Nanobody variants against 2-iminobutanoate/2-iminopropanoate deaminase

The target, 2-iminobutanoate/2-iminopropanoate deaminase: MPIQRLQTNARMSQAVIANGFIFLAGQVASDTTADVAGQTAQIVAKIDALLKEAGSDKTRIVQATIWLADHKTFAEMNTVWDAWVPEGHAPARACVESALAFPPYTVEIGIIAAV

The starting nanobody, numbered sequentially along its chain: EVQLQASGGGLVQAGGSLRLSCAASGRTSDNHVMAWFRQAPGKEREFVTAILLIMDTTSYTDSVKGRFTISRDNAKNTVYLEMNSLKPEDTAVYYCATARFNRGLDPRREDNYDYWGQGTQVTVSS

This is the structural model for those sequences.
């Protein structure tokens, strides 16, 4: 029954655990001076840390949504993503272009994982 | 309304370090971007760095990357600029600025900032 929230401030939680699933807030880079690959690397490291805090790991990811500020950076983002995804455990993934809430962001990734 | 007080400037030799502070009074929240800009003599004011407070996301201009670090003190409504490996080219009046964060705000554009502190002079001698 209980919904568990991790790293919560007045606007949002970085992770919400409910009914056997973990819902991550859209993850973005902490240092946006990095290029697309660098921002993606920061994001997947954050996902690893949040899933670990929630008692899970990246082999348990069921769904991923990737927003790119510029769709032409798809290959650069995938270079990092493909190296990070565990063999045999690729999630259901969507990757689309969208303006992001803060223009220096080039990538944002949303994650749903199983506990 | 926000009032900003920038401080910490001074004279330093090349290779030295300084720490600037920008204290905000009035209503600021995690829903703000805080930035540093600088203006060298005879030049236009240029972006140095910004931090999006709700996410602690930072952005830096290329010329200061790896040498300058922006940070904040959550409790004191204050933003810092740690400047290391200073060069004569860093000589400028440094200004802090803030704006309410909204979608589409590019922190690197000075036109997007609503409130500006008075500058603090940084002079780097060769």
């Amino acid at each position: 029954m209980p919904i568990q929230r991790l790293q919560t401030n007045a606007r949002m939680s970085q992770a919400v655990i409910a009914n056997g699933f973990i819902f991550l807030a859209g993850q973005v880079a902490s240092d946006t001076t990095a290029d697309v690959a660098g921002q993606t690397a920061q994001i997947v490291a954050k996902i690893d840390a949040l899933l670990k805090e929630a008692g899970s790991d990246k082999t348990r990811i069921v769904q991923a949504t990737i927003w790119l500020a510029d769709h032409k950076t798809f290959a650069e983002m995938n270079t990092v993503w493909d190296a990070w995804v565990p063999e045999g455990h690729a999630p259901a993934r969507a990757c689309v272009e969208s303006a992001l809430a803060f223009p220096p962001y080039t990538v944002e990734i949303g994650i749903i994982a199983a506990v | 309304e926000v009032q900003l007080q920038a401080s910490g400037g001074g004279l330093v030799q090349a290779g030295g370090s300084l720490r600037l502070s920008c204290a905000a009074s009035g209503r600021t929240s995690d829903n703000h971007v805080m930035a540093w800009f600088r203006q060298a003599p005879g030049k236009e004011r240029e972006f140095v760095t910004a931090i999006l407070l709700i996410m602690d996301t930072t952005s830096y201009t290329d010329s200061v990357k790896g040498r300058f670090t922006i940070s904040r003190d959550n409790a004191k409504n204050t933003v810092y600029l740690e400047m290391n490996s200073l060069k004569p080219e860093d000589t400028a009046v440094y200004y802090c600025a803030t704006a309410r964060f909204n979608r589409g705000l590019d922190p690197r554009r000075e036109d997007n900032y609503d409130y500006w502190g008075q500058g603090t002079q940084v002079t780097v001698s060769s």

Every structure and every effect on binding described here was computed, not measured in an experiment.

Variant 1. Leu52→Trp left the binder about as likely to bind, by the model. Leu52, in CDR2, had rested against the target's Phe102. Tryptophan kept that contact and also reached target Tyr105, but the binder's Met55 lost its packing with target Met12. The site apparently had room for a large ring, with gain and loss perhaps cancelling. The starting design remained the baseline, the best design so far.

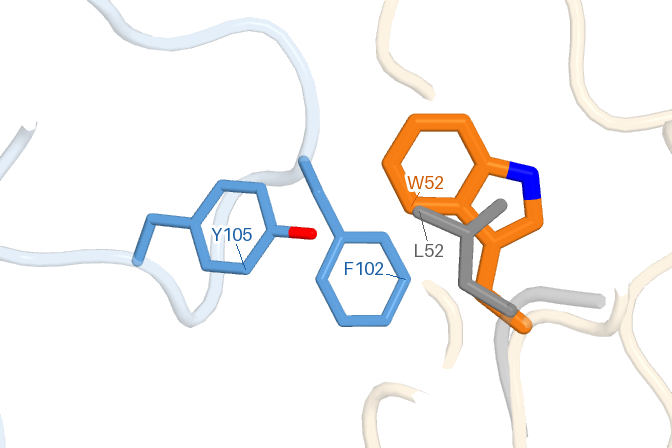
Leu52→Trp beside target Phe102 and Tyr105, with the old side chain in gray, the new one in orange and target residues in blue. Only one of the repeated predictions is pictured each time, with dashes for its possible hydrogen bonds; the description keeps to bonds found in a majority of the models.

Variant 2. Leu52→Ile made binding less likely in the model. Leucine had packed against target Phe102, whereas the isoleucine variant could not be placed reliably on the target. The two residues are equally large and similarly hydrophobic, but isoleucine branches at the β-carbon, next to the backbone. Since tryptophan had been tolerated, shape probably mattered more than size. Leucine stayed.

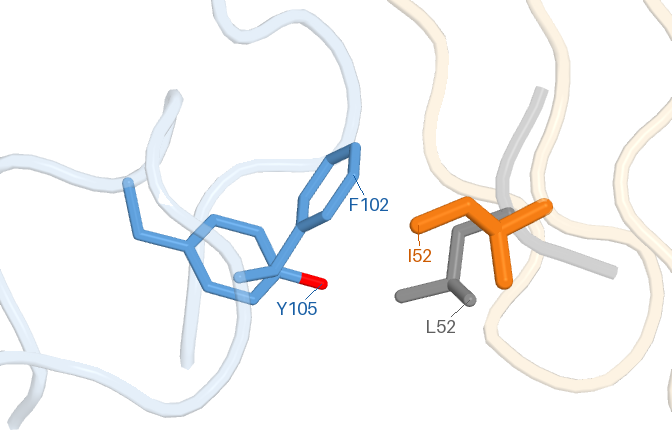
Leu52→Ile with target Phe102 and Tyr105.

Variant 3. With Pro107→Leu, the model judged the binder far less likely to bind. This CDR3 proline had nestled against target Phe102 and Pro104, and without it the predicted arrangement became uncertain. Proline offers a compact nonpolar ring and also restricts the backbone. Leucine supplies neither feature, which may explain the loss. The edit was dropped.

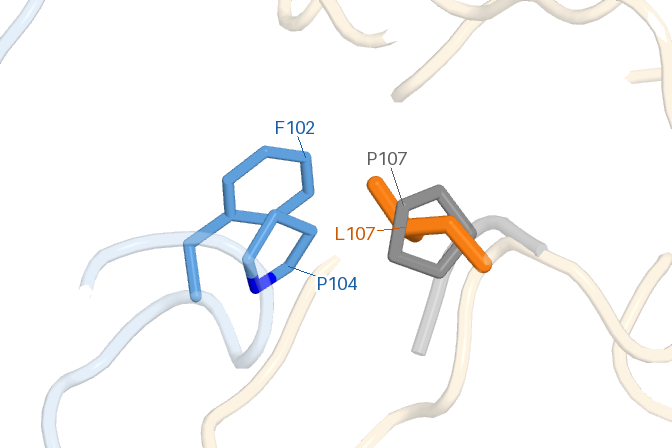
Pro107→Leu, overlaid on the baseline's pose, with target Phe102 and Pro104.

Variant 4. Ser59→Asp + Leu105→Val made no real difference to the predicted chance of binding. In CDR2, Ser59 had only grazed target Thr32, Thr33 and Pro104; aspartate hydrogen-bonded to Thr32 and packed against Pro104. However, the backbone of the binder's Tyr60 lost its hydrogen bond to target Thr33. In CDR3, Leu105 had brushed target Phe102 and Pro103, and valine brushed only Pro103. One hydrogen bond had been traded for another, and neither edit was kept.

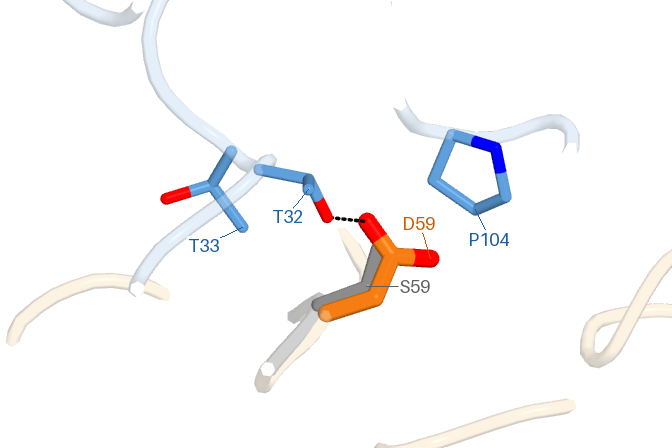
Ser59→Asp with target Thr32, Thr33 and Pro104.

Variant 5. Ile54→Val + Asn102→Leu lowered the modelled likelihood of binding. Ile54, in CDR2, had leaned on target Arg11, while Asn102, in CDR3, lay at the fringe of target Ala101. The variant gave no dependable complex from which to read new contacts. Valine may have been too short to cover the arginine, or leucine may have disturbed CDR3, but the paired edits could not be separated. Both were discarded.

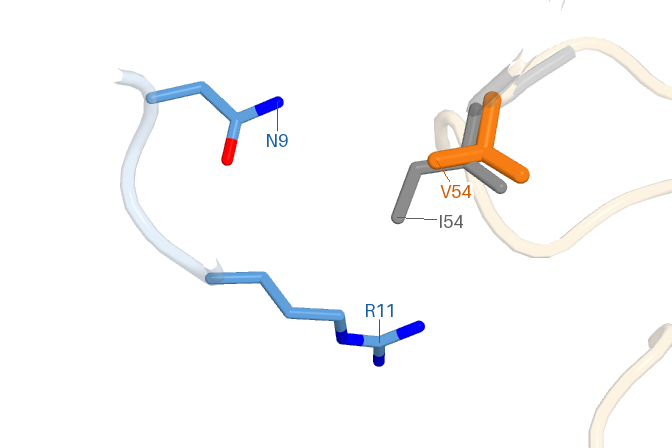
Ile54→Val with target Asn9 and Arg11.

Variant 6. Thr57→Ser made the binder far more likely to bind, by the model. This CDR2 threonine had packed against target Thr32, Phe102 and Tyr105, with a hydrogen bond to Tyr105. Serine preserved both interactions with Tyr105 and added a hydrogen bond to the backbone of target Ala29, although it packed against fewer residues. Removing a methyl group plausibly let the hydroxyl settle into a tight polar niche. This variant became the baseline.

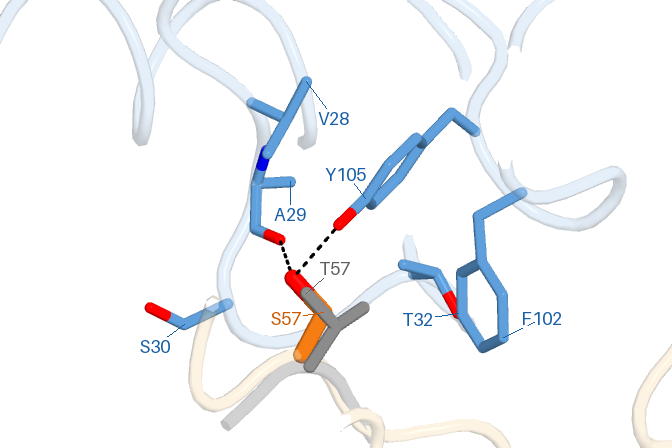
Thr57→Ser among target Val28, Ala29, Ser30, Thr32, Phe102 and Tyr105.

Variant 7. After Leu52→Trp + Pro107→Val, binding was predicted to be much less likely. Both original residues had pressed on target Phe102, the proline also on Pro104, and the model found no convincing placement for the variant. Tryptophan alone had been neutral in the starting design, whereas replacing the proline had been costly. Valine was therefore the likelier cause, though it was not tested alone. The baseline was unchanged.

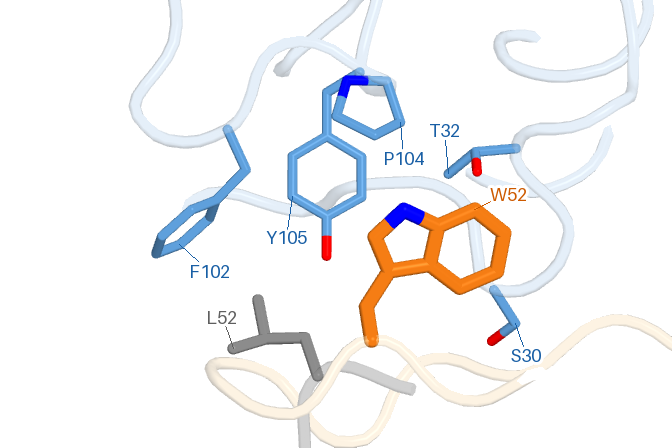
Leu52→Trp with target Ser30, Thr32, Phe102, Pro104 and Tyr105.

Variant 8. Leu105→Met left the binder neither more nor less likely to bind in the model. Leucine and methionine made the same glancing contacts with target Ala101, Phe102 and Pro103. Exchanging one nonpolar side chain for another probably mattered little at such a peripheral position, consistent with the pair containing valine in variant 4. Leucine was retained.

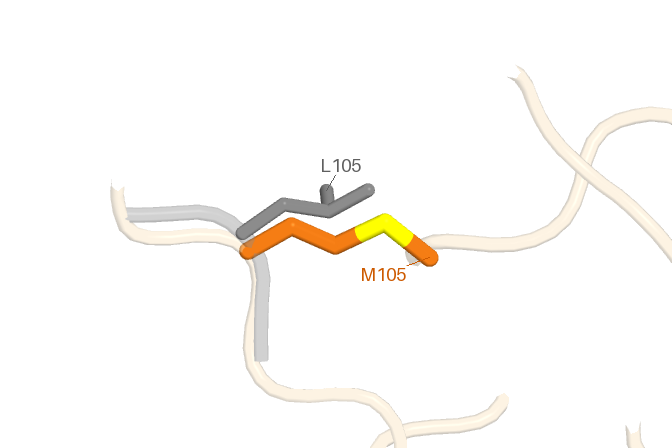
Leu105→Met, with no target residue near enough to be drawn.

Variant 9. Pro107→Trp sharply reduced the predicted likelihood of binding. The proline's packing against target Phe102 and Pro104 gave way to an uncertain complex. Leucine, valine and tryptophan span a wide range of sizes, yet each had appeared in a much poorer variant. That pattern suggested a need for proline's particular geometry, beyond simple hydrophobic surface. Proline stayed.

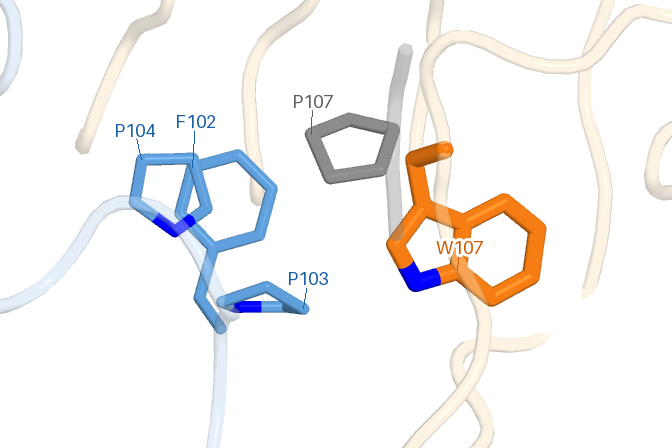
Pro107→Trp with target Phe102, Pro103 and Pro104.

Variant 10. Ser29→Asp + Ile54→Tyr yielded a binder that the model found more likely to bind. Position 29, in CDR1, had no consistent contact before or after. Ile54 had packed against target Asn9 and Arg11; tyrosine lay against Arg11 and Met12, and its backbone hydrogen-bonded to Asn9. The binder's Phe101 backbone and Asn102 also gained hydrogen bonds to Arg11. An aromatic face suits both arginine and methionine, so the contacts pointed toward tyrosine, but a contribution from aspartate could not be excluded. Both edits entered the baseline.

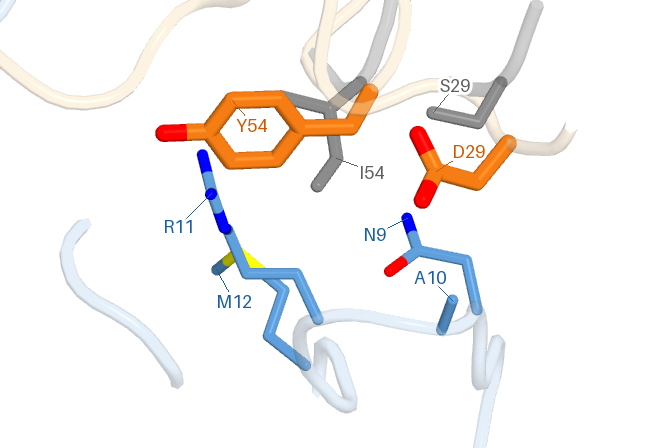
Ile54→Tyr and Ser29→Asp, with target Asn9, Ala10, Arg11 and Met12.

Variant 11. Asp29→Ser + Thr58→Leu was less likely to bind, according to the model. Position 29 again made no lasting contact. In CDR2, Thr58 had formed backbone hydrogen bonds with target Ser30 and Thr32, and its hydroxyl had bonded to the Ser30 backbone. Leucine preserved the backbone pairing but had no hydroxyl to offer. That missing bond was a plausible cause, although undoing Asp29 may also have counted. Neither edit was adopted.

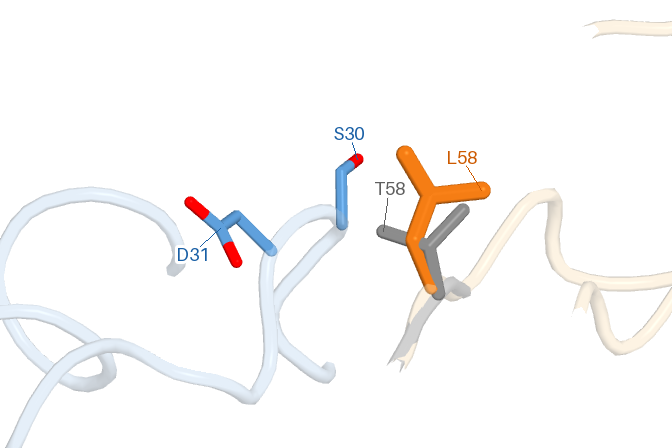
Thr58→Leu with target Ser30 and Asp31.

Variant 12. The model rated Leu52→Pro far less likely to bind. Leucine's contact with target Phe102 had no clear successor, because the variant's position on the target was uncertain. Proline has a short reach and lacks a backbone NH, so it may have distorted CDR2. Taken with isoleucine and tryptophan, this suggested that position 52 preferred its bulk set away from the backbone. Leucine was kept.

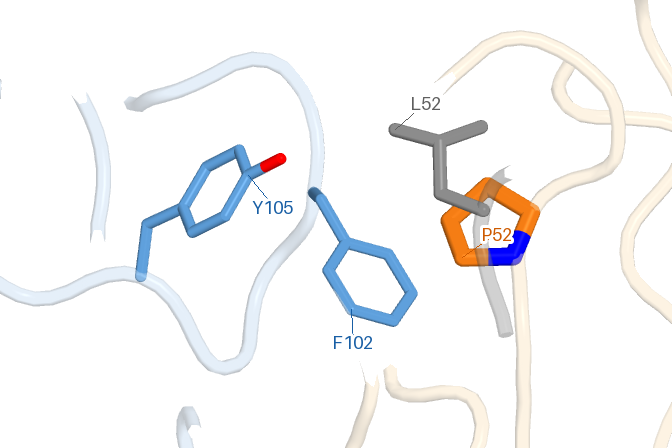
Leu52→Pro with target Phe102 and Tyr105.

Variant 13. Arg108→Ile decreased the chance of binding in the model. This CDR3 arginine had only skimmed target Pro103 and Pro104, and isoleucine made no persistent contact. Such light contacts did not readily explain the decline. A long, charged side chain may simply have suited this edge position or the loop's shape better. Arginine remained.

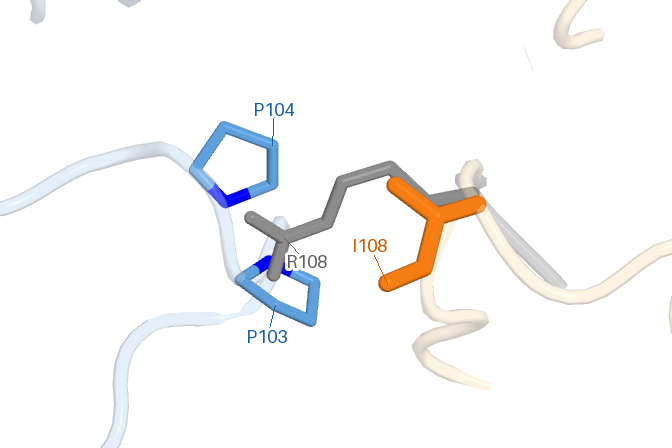
Arg108→Ile with target Pro103 and Pro104.

Variant 14. With Arg103→Phe, binding became more likely by the model's estimate. The arginine, in CDR3, had found no stable partner, whereas phenylalanine lay across target Ala99, Leu100 and Ala101. The binder's Gly104 gained a backbone-to-backbone hydrogen bond with Ala101, and its Tyr60 backbone bonded to target Thr33. The bonds from binder Phe101 and Asn102 to target Arg11 disappeared. Covering a nonpolar patch and pairing the backbones apparently outweighed that loss, and this variant became the baseline.

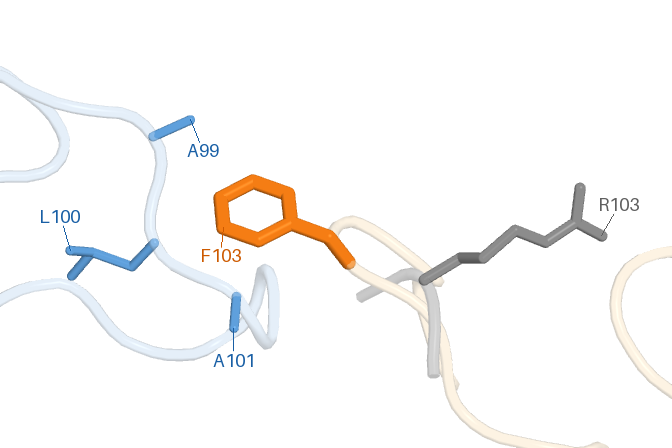
Arg103→Phe with target Ala99, Leu100 and Ala101.

Variant 15. Asp106→Phe left the binder much less likely to bind, by the model. The CDR3 aspartate had sat against target Pro103, and the variant had no well-defined placement. An aromatic ring can pack well on proline, so the contact alone did not predict this result. Aspartate's small size or its ability to shape a turn may have been important. The edit was not kept.

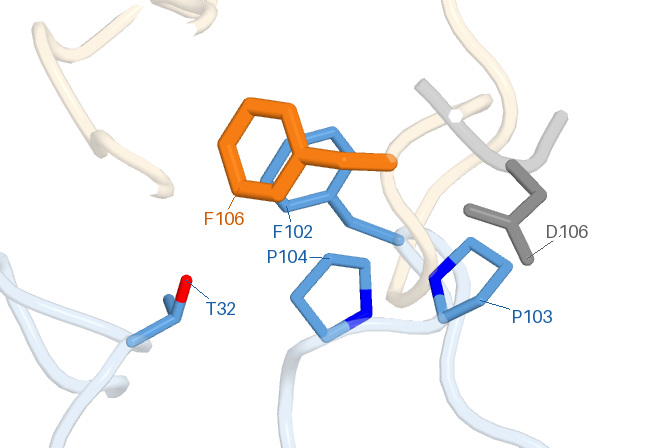
Asp106→Phe, overlaid on the baseline's pose, with target Thr32, Phe102, Pro103 and Pro104.

Variant 16. For Phe101→Met, the predicted likelihood of binding fell steeply. This CDR3 phenylalanine had packed against target Ala101 and Phe102, while methionine reached only Phe102. Elsewhere, binder Asn31 lost its packing on target Arg11, and binder Ser57 lost the packing on target Phe102 that it had by then acquired. The rigid ring seemed to brace the wider interface in a way a flexible chain could not. Phenylalanine stayed.

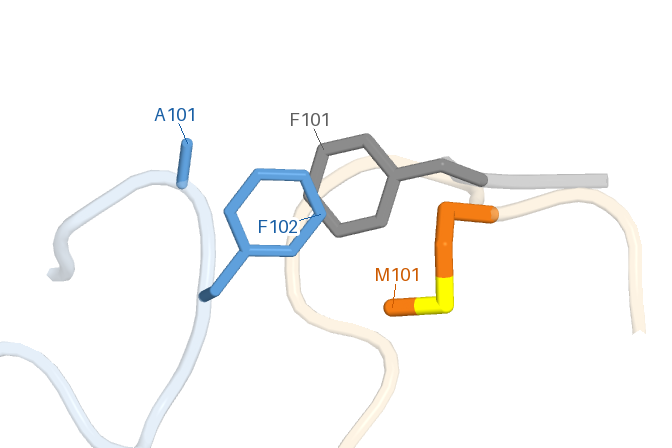
Phe101→Met with target Ala101 and Phe102.

Variant 17. Asp106→Leu was far less likely to bind in the model. Aspartate's contact with target Pro103 again gave way to an unreliable complex. Leucine branches at the same carbon as aspartate and is smaller than phenylalanine, so aromatic bulk alone could not account for both results. The loss of a short, polar side chain, perhaps one supporting the loop, fitted both. The baseline stood.

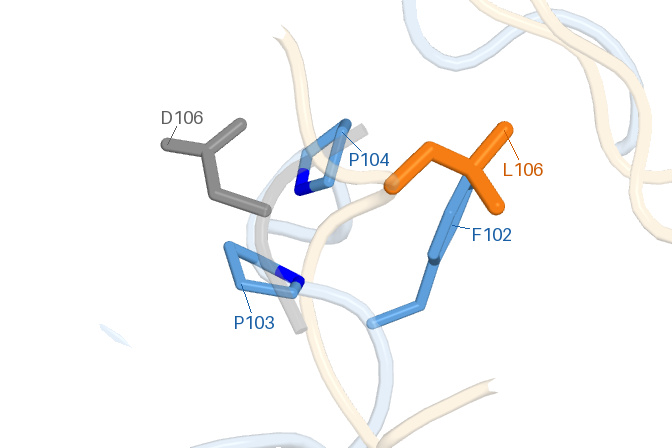
Asp106→Leu, overlaid on the baseline's pose, with target Phe102, Pro103 and Pro104.

Variant 18. Asp56→Gly + Phe103→Arg made binding far less likely, as modelled. In CDR2, aspartate and glycine both lay only marginally against target Ser30. Restoring arginine at binder position 103 removed the packing on target Ala99, Leu100 and Ala101, reversing the edit in variant 14. Glycine may have deepened the loss by loosening CDR2, but its share was not isolated. Both edits were set aside.

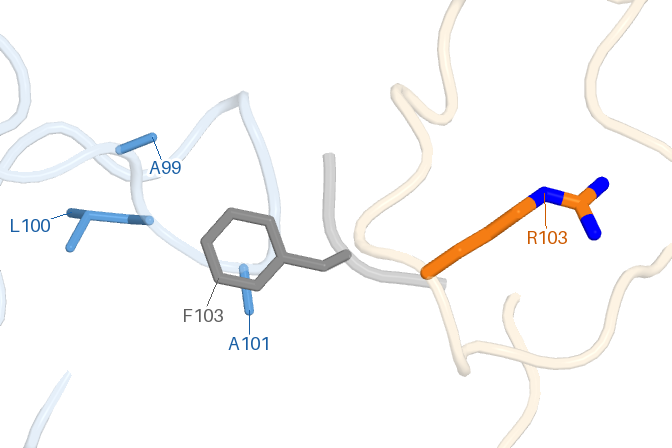
Phe103→Arg with target Ala99, Leu100 and Ala101.

The best design overall was variant 14, carrying Ser29→Asp + Ile54→Tyr + Thr57→Ser + Arg103→Phe. By the model, it was far more likely to bind than the starting nanobody, and its interface was predicted with confidence.

The final sequence: EVQLQASGGGLVQAGGSLRLSCAASGRTDDNHVMAWFRQAPGKEREFVTAILLYMDSTSYTDSVKGRFTISRDNAKNTVYLEMNSLKPEDTAVYYCATARFNFGLDPRREDNYDYWGQGTQVTVSS

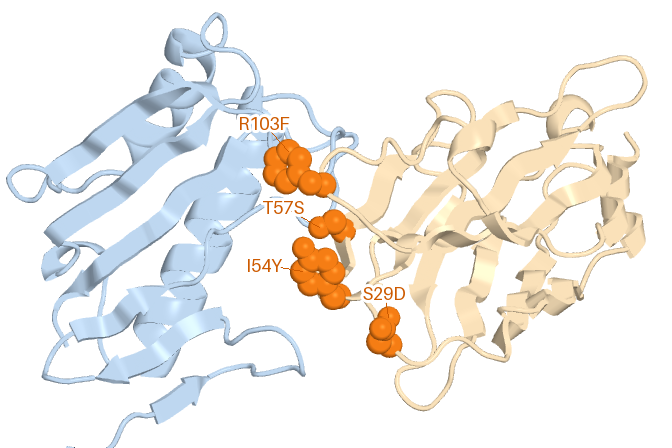
The whole final complex, with the target in pale blue, the binder in pale orange and side chains that differ from the start as orange spheres.

The predictions favored a binder that gripped three stretches of target loop. On the largely nonpolar stretch from target Ala99 to Tyr105, they favored leucine at binder position 52, phenylalanine at 101 and proline at 107, all gathered around target Phe102. Another phenylalanine, at binder position 103, covered target Ala99 to Ala101, and a short, polar aspartate suited position 106.

Along target Ala29 to Thr33, the preference was for small hydroxyl side chains and backbone hydrogen bonds, supplied by binder Ser57, Thr58 and Tyr60, with Lys65 resting against Thr33. At target Asn9, Arg11 and Met12, the favored arrangement had tyrosine at binder position 54, supported by Asn31 and Met55, although the tyrosine was only tested together with Asp29.

The predictions argued against replacing binder Pro107, putting a hydrophobic residue at 106, exchanging the ring at 101 for methionine, or placing isoleucine or proline at 52. They also preferred serine to threonine at 57 and arginine to isoleucine at 108. Added hydrophobic surface appeared to help where it met a matching target surface while leaving the loop's shape and key hydrogen bonds intact.